The target is a SNF2-related protein from Bacillales, and the sequence used here may be just one domain of it. The site is a surface of short helical stretches, strands and loops, with a nonpolar patch bordered by polar and charged side chains.

Target sequence: MVPETLHARLRDYQHFGFQWLKTLAHYRLGGILADDMGLGKTLQAITYLLSEKADETRKAKTSLIVVPASLVYNWKSEFEKYAPDLDVAVVYGTPEERGECLRDRTPDVFITSYPLLRHDLELYESMEFDSLILDEAQAIKNHLTKTASAVKTIKAGKRFALSGTPIENSLDELWSIFEAVLPGFFQNQRSSRIYLSLK

The starting design is a helical minibinder of 89 residues: MSFKEQVKEYKKELKEAIEAYKEIKDEDEDDSEEVKKAVKRIEDYAEAISEILEAIEDDDDDDEEKREFSLNYLEVLLKALIREVKQLA

Computed backbone of the complex, before any changes:
């Protein structure tokens, strides 16, 4: 069910993408949400996170979103626009400020970037997240092995990847790209599921 | 100082920090795990700064809040980069 506190109206395909994420989360599966037209994977993920806030059965309160450094502001701005009821903490600043943020806060969502996640990895080792969401992971050209290694060590109950890559030929090709970029990201989850946001 | 001038100054500071880092790295033959970890941290900061600077150049949006966030983010990351480079020396 789309939360009433969402400051947006989902289009039909965004509603289906949201329901897809909820279904995967219910069965403790991971997955890839592909939006090759750039039409709203961010809003779909925000809707999912807002809806999960009401789930009192969650083991962990906090979810983690990891994005390219260039997209951190866009994600922060989208959360403020569409889900102001979520407590969102952007993990940036000096190493000391980032450490204080991760230790001292229990927000609904942390947002960090791939370079800072790699730098801060030891800080994350003692943490457990409800959901781990990766944006544009396939677009990381440098440190692919290090990034995959860092993301693999993050403890999360549910793991999702978001992609805007225009893959027109086959789901097998998209899955192969993600397995090459992020080997073991889904770990022991049965996570070969892909939703393509068409139109 | 204008937003465009501040961005240009951050680009200059990044270039200077990278040049200083390369000089230290070329002279330092220490292969310790501490040095290897410091090198990786420096490279991670430089990558983040570069990504933000490239996004600013590609963005024609004059949103004042976005600009303020971007400048604050750059300032913090660049100070962290410079600190790591000085500690390596």
């Amino acid at each position: 069910m789309v939360p009433e506190t969402l400051h947006a109206r989902l289009r039909d395909y965004q509603h289906f993408g949201f329901q897809w994420l909820k279904t995967l989360a219910h069965y403790r599966l991971g997955g890839i949400l592909a939006d090759d037209m750039g039409l709203g994977k961010t809003l779909q993920a925000i809707t999912y996170l807002l809806s999960e806030k009401a789930d009192e059965t969650r083991k962990a309160k906090t979810s983690l979103i990891v994005v390219p450094a260039s997209l951190v502001y866009n994600w922060k701005s989208e959360f403020e626009k569409y889900a102001p009821d979520l407590d969102v903490a952007v993990v940036y600043g000096t190493p000391e400020e980032r450490g204080e943020c991760l230790r001292d806060r229990t927000p609904d969502v942390f947002i960090t970037s791939y370079p800072l996640l790699r730098h801060d990895l030891e800080l994350y080792e003692s943490m457990e997240f409800d959901s781990l969401i990766l944006d544009e992971a396939q677009a990381i050209k440098n440190h692919l092995t290090k990034t995959a290694s860092a993301v693999k060590t993050i403890k999360a109950g549910k793991r999702f990847a978001l992609s805007g890559t225009p893959i027109e030929n086959s789901l097998d090709e998209l899955w192969s790209i993600f397995e090459a970029v992020l080997p073991g990201f889904f770990q022991n989850q049965r996570s070969s599921r892909i939703y393509l946001s068409l139109k | 100082m204008s937003f465009k001038e501040q961005v240009k100054e951050y680009k200059k500071e990044l270039k200077e920090a990278i040049e200083a880092y390369k000089e230290i790295k070329d002279e330092d033959e220490d292969d310790s795990e501490e040095v290897k970890k410091a090198v990786k941290r420096i490279e991670d900061y430089a990558e983040a700064i570069s990504e933000i600077l490239e996004a600013i150049e590609d963005d024609d949006d004059d949103d004042e809040e976005k600009r303020e966030f971007s400048l604050n983010y750059l300032e913090v990351l660049l100070k962290a980069l410079i600190r790591e480079v000085k500690q390596l020396a």

The binder's second helix lies across target A69, P115, L116, R118 and H119, while its third covers target V72, Y73 and Y92. All structures and outcomes here are computed rather than measured, by predicting each complex and evaluating its interface. Each mutant is made from and compared with the reference, the best design so far, which at first is the starting design. Replacements always refer to the binder.

The first mutant is Y45L+A48L+K66F. In the second helix, binder Y45 hydrogen-bonds to target R98 and H119 and rests against L116, while binder A48 meets target P115. In the third, binder K66 lies along target Y73. The combination is predicted to be damaging, and no reliable binding arrangement emerges. Lost tyrosine hydrogen bonds or crowding at the proline could be responsible, but the effects cannot be separated.

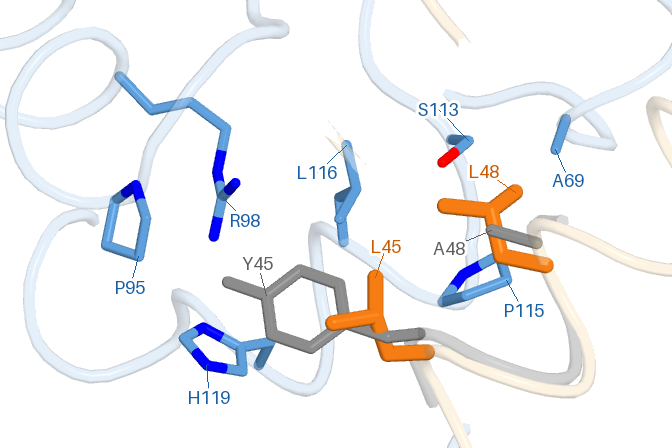
Y45L and A48L are overlaid on the reference pose near target R98, P115, L116 and H119, with old side chains gray, new ones orange and target residues blue. In every panel, a dashed line is a polar contact in that particular model; only those that persist from model to model count as bonds in the text.

In E43P+E51Y+E84V, binder E43 has no steady partner, E51 hydrogen-bonds to the backbone of target A69, and binder E84 grazes target H119. This mutant is predicted to be damaging, and its placement is uncertain. Proline may disrupt the second helix, and tyrosine may be unable to reproduce the glutamate's backbone bond.

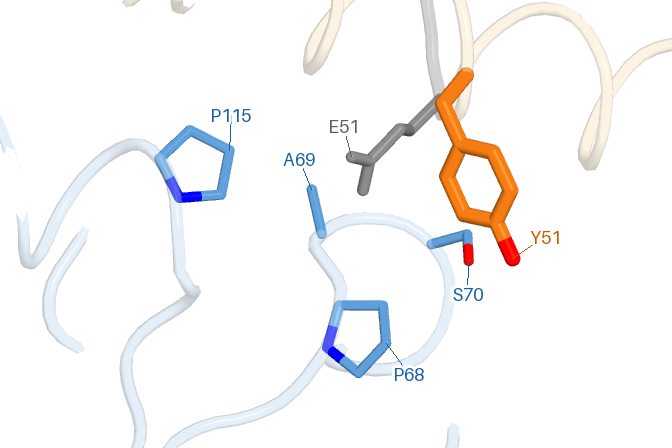
E51Y is overlaid on the reference pose beside target P68, A69 and S70.

K40A+F69Y+V76I alters binder K40, which has no lasting contact, and two third-helix residues. Binder F69 nestles among target V72, Y73 and Y92, and binder V76 sits against target G93 and T94. The predicted effect is damaging, with no dependable pose to inspect. Even an added hydroxyl or methyl group might disturb a close fit, though no single replacement can be blamed.

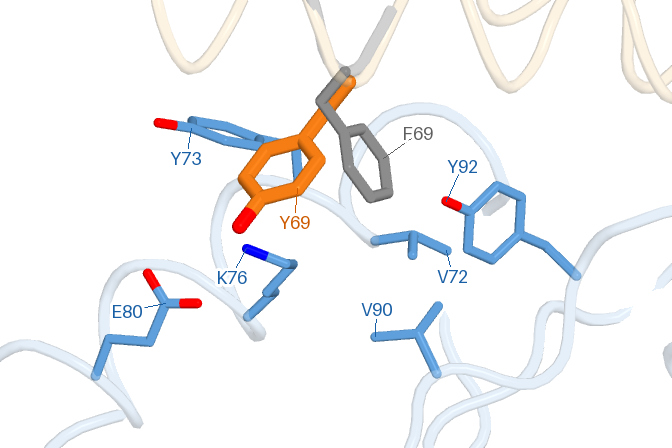
F69Y is overlaid on the reference pose among target V72, Y73 and Y92.

K40Q+D44V+F69G revisits binder K40 and F69 and also changes D44, which touches target P115 and forms a salt bridge with R118. Together these are predicted to be damaging. The binder cannot be placed with confidence, plausibly because one helix loses a charge pair while the other loses an aromatic ring.

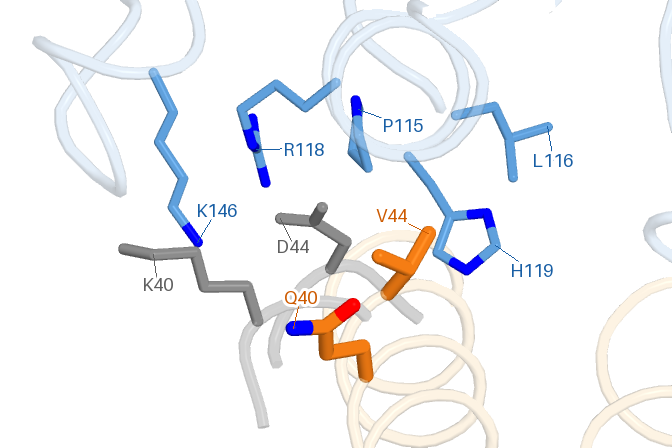
D44V and K40Q are shown with target P115, R118, H119 and K146.

E47F replaces the binder's other acidic partner for target R118, a second-helix glutamate that also contacts target P115. On its own, it is predicted to be damaging. The new contacts are uncertain, but phenylalanine cannot form a salt bridge, which suggests that charge matters more here than extra nonpolar surface.

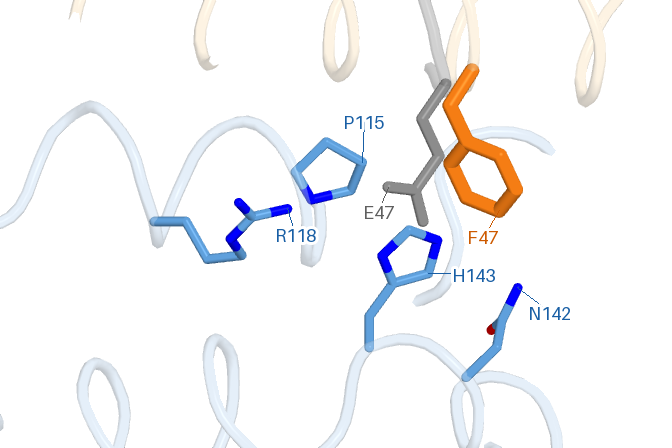
E47F is shown with target P115, R118 and H143.

I24V+A55G+Y73E involves all three helices. Binder I24 makes no steady contact, A55 touches target S70, and binder Y73 lies on target V72, Y92 and L116. The set is predicted to be damaging and yields no settled pose. Putting a carboxylate against that nonpolar patch is a likely cost, and glycine may also loosen the second helix.

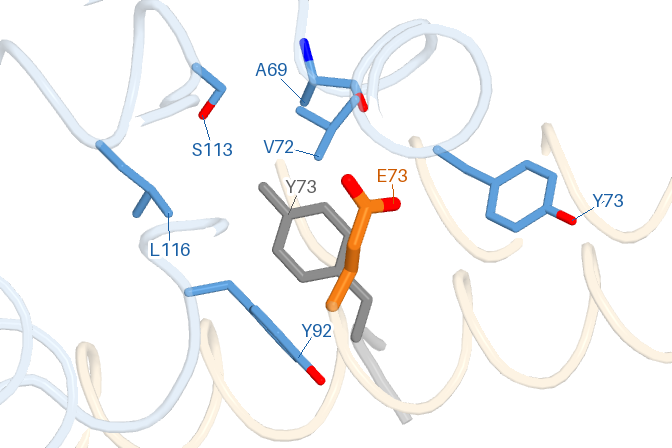
Y73E is overlaid on the reference pose near target V72, Y92 and L116.

D44L changes only the aspartate that contacts target P115 and pairs with R118. It is predicted to be damaging, leaving the binder's position unclear. Both nonpolar residues tried here, valine in combination and leucine alone, fit the idea that target R118 favors an acidic partner.

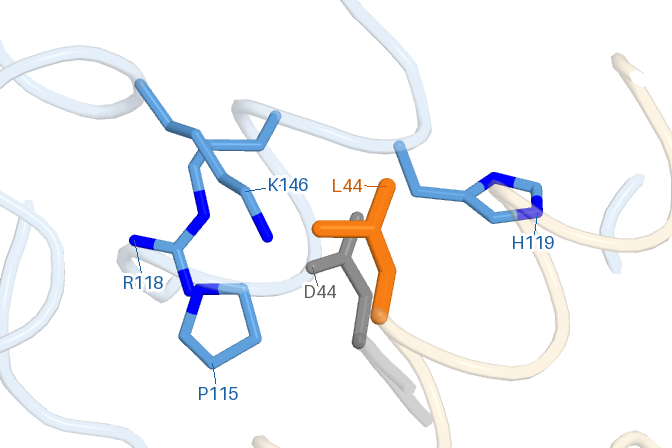
D44L is shown with target P115, R118 and H119.

R41G removes a long, positive second-helix side chain that leans on target H119. This replacement is predicted to be strongly advantageous. Glycine itself hardly reaches the histidine, but binder D44 now contacts it, and binder K40 gains a hydrogen bond to the backbone of target R118. Removing bulk probably lets the helix settle closer, outweighing glycine's usual cost in a helix. The R41G mutant becomes the reference.

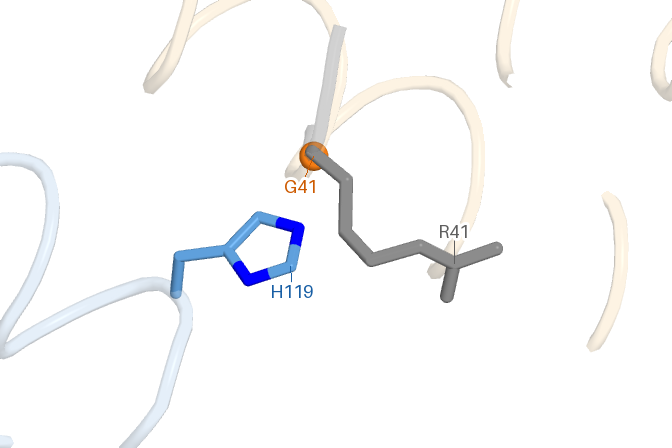
R41G is shown beside target H119.

V76K puts lysine in place of the binder valine lying against target G93 and T94. The change is predicted to be severely damaging, and no trustworthy pose results. This loop surface probably suits a nonpolar side chain better than a charged one that needs water or a counter-charge.

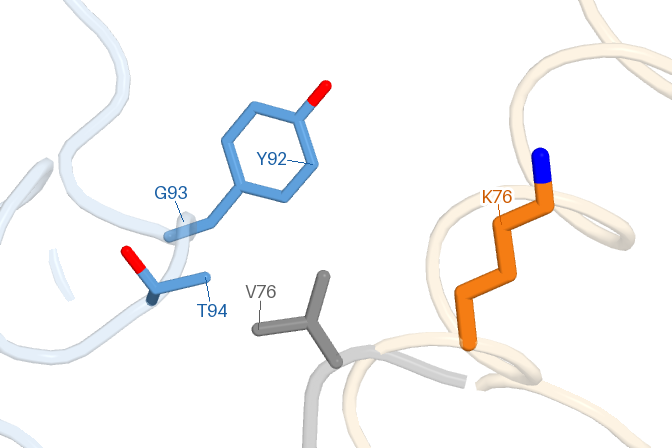
V76K is overlaid on the reference pose near target Y92, G93 and T94.

K66R keeps the positive charge of the binder residue that runs along target Y73. It is nevertheless predicted to be highly damaging. With no reliable arrangement for the mutant, the contacts do not explain why.

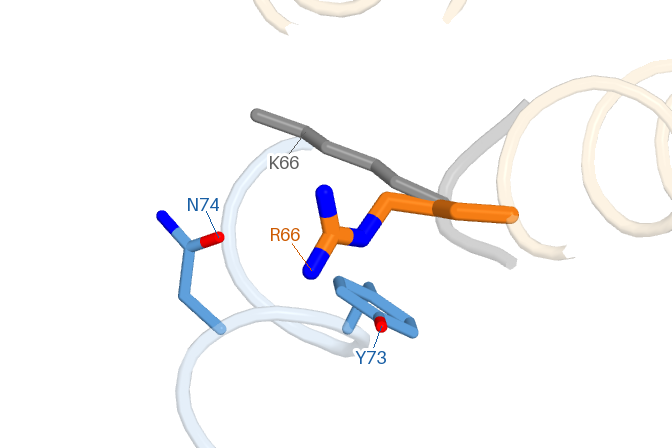
K66R is overlaid on the reference pose beside target Y73 and N74.

G41A+K66H+L77M changes the glycine near target H119, the lysine on target Y73, and a third-helix leucine touching target L116. The prediction is strongly damaging, and the binding geometry is unresolved. A methyl group at binder position 41 might hinder the close approach, but either of the other replacements could account for the result.

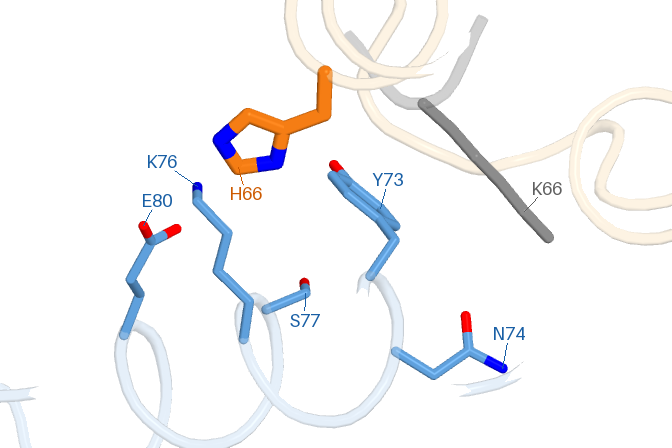
K66H is overlaid on the reference pose near target Y73, N74 and K76.

Y73H gives the binder a smaller, more polar ring where tyrosine spans target V72, Y92 and L116. This is predicted to be severely damaging. Histidine keeps only the contact with target Y92, the binder shifts, and its E47 loses a hydrogen bond and packing with target H143. Filling this patch appears to help hold the neighboring helix in position too.

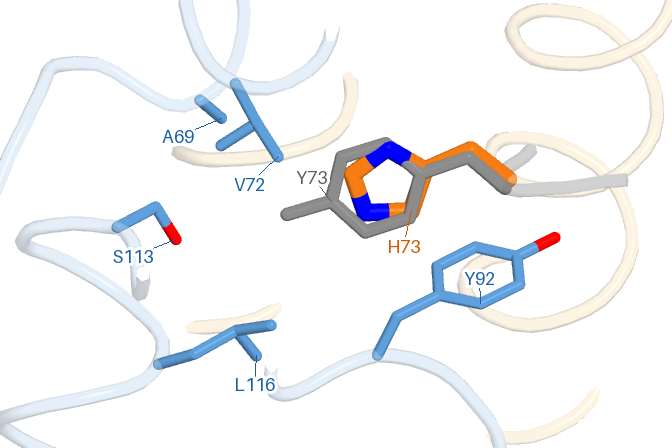
Y73H is shown with target V72, Y92 and L116.

In K40D+E65R+V76L, the old lysine bonds to the backbone of target R118, the glutamate brushes target Y73, and the valine meets target G93 and T94. The combination is predicted to be strongly advantageous. Binder D40 forms a salt bridge with target K146, binder L76 contacts target Y92 and G93, and binder R65 remains marginal. Elsewhere, binder E84 gains a hydrogen bond to target H119, while binder E47 loses its packing against target H143. The new charge pair and leucine's longer reach are plausible contributors, though neither is tested alone. All three replacements join R41G in the reference.

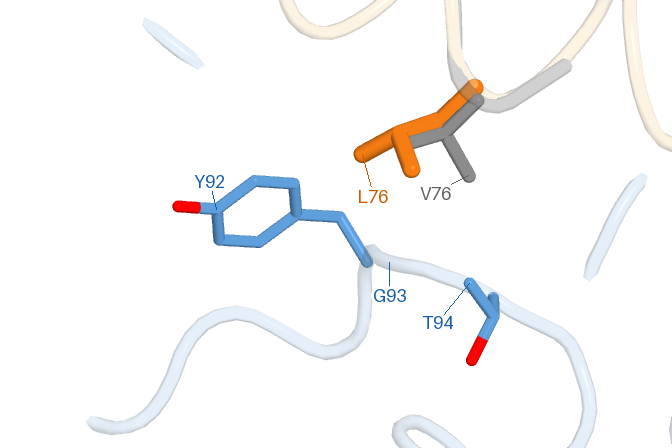
V76L is shown with target Y92, G93 and T94.

D58N+L77Y+A80S enlarges the binder leucine on target L116 and changes two residues without steady target contacts. The mutant is predicted to be highly damaging and cannot be positioned reliably. The new tyrosine may crowd binder Y73, one helical turn away, although the other replacements may contribute.

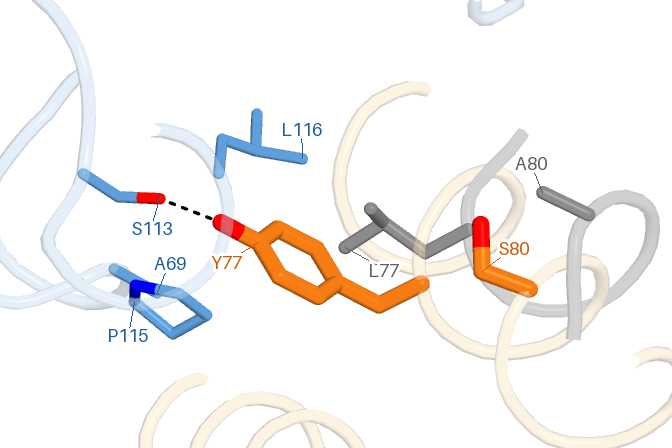
L77Y and A80S are shown with target S113, P115 and L116.

Y73L places an aliphatic side chain where the binder's ring covers target V72, Y92 and L116. Its predicted effect is strongly damaging, with no convincing pose. Alongside the glutamate and histidine results, this suggests that the patch needs a large ring and that nonpolar character alone is insufficient.

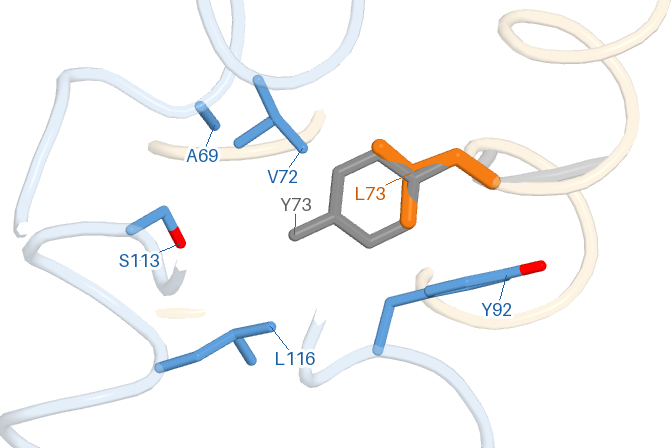
Y73L is shown with target V72, Y92 and L116.

E23K+Y73L+L77Y exchanges the residue types at two binder positions: the tyrosine on target V72, Y92 and L116, and the leucine on L116. It also changes binder E23, a first-helix residue with no steady contact. The mutant is predicted to be tolerated, about level with the reference, which stays unchanged. Binder L73 touches target Y92 and binder Y77 touches target L116. Binder K23 finds no steady partner, and the salt bridge from binder R83 to target E96 is lost. Since Y73L alone is predicted to be so damaging, compensation is likely: a ring at position 77 may restore the bulk removed at 73, although a role for E23K is not excluded.

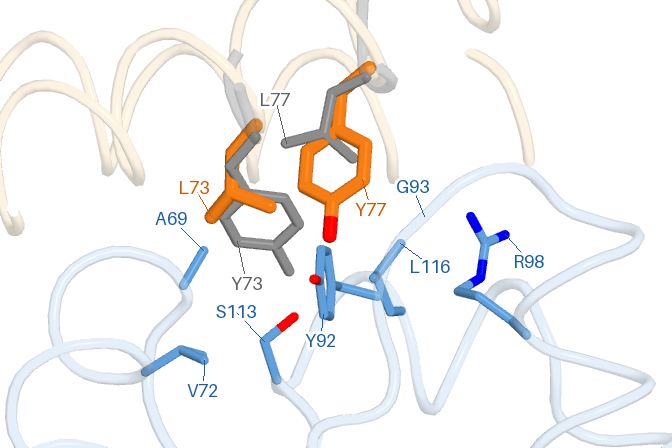
Y73L and L77Y are shown with target V72, Y92, R98 and L116.

The best design overall carries K40D+R41G+E65R+V76L and is predicted to be far better than the start, with a confidently modelled interface: MSFKEQVKEYKKELKEAIEAYKEIKDEDEDDSEEVKKAVDGIEDYAEAISEILEAIEDDDDDDERKREFSLNYLELLLKALIREVKQLA

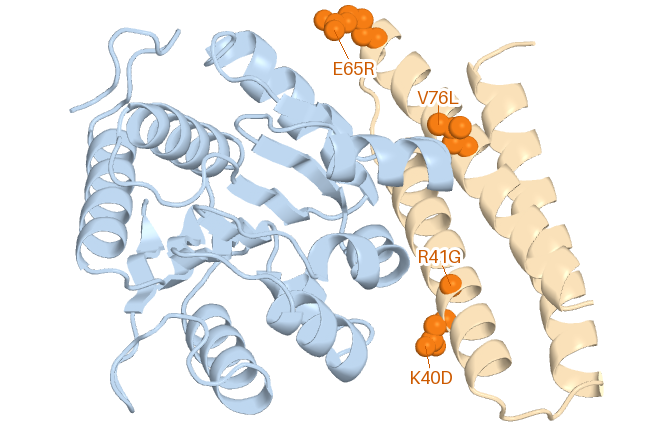
The whole final complex shows the target in pale blue and the binder in pale orange, with side chains that differ from the start as orange spheres.

The predictions favor an acidic face on the binder's second helix, with D44 and E47 paired to target R118. In the best model, binder D40 also pairs with target K146, and binder Y45 and E51 hydrogen-bond to target R98 and the A69 backbone, though these positions change only in combinations. At binder position 41, opposite target H119, glycine is favored over arginine.

On the third helix, the predictions favor binder F69 and Y73 over target V72 and Y92, leucines at binder positions 76 and 77, and lysine rather than arginine at 66. They argue against nonpolar replacements for binder D44 or E47, against lysine at binder position 76, and against shrinking binder Y73 without restoring bulk nearby.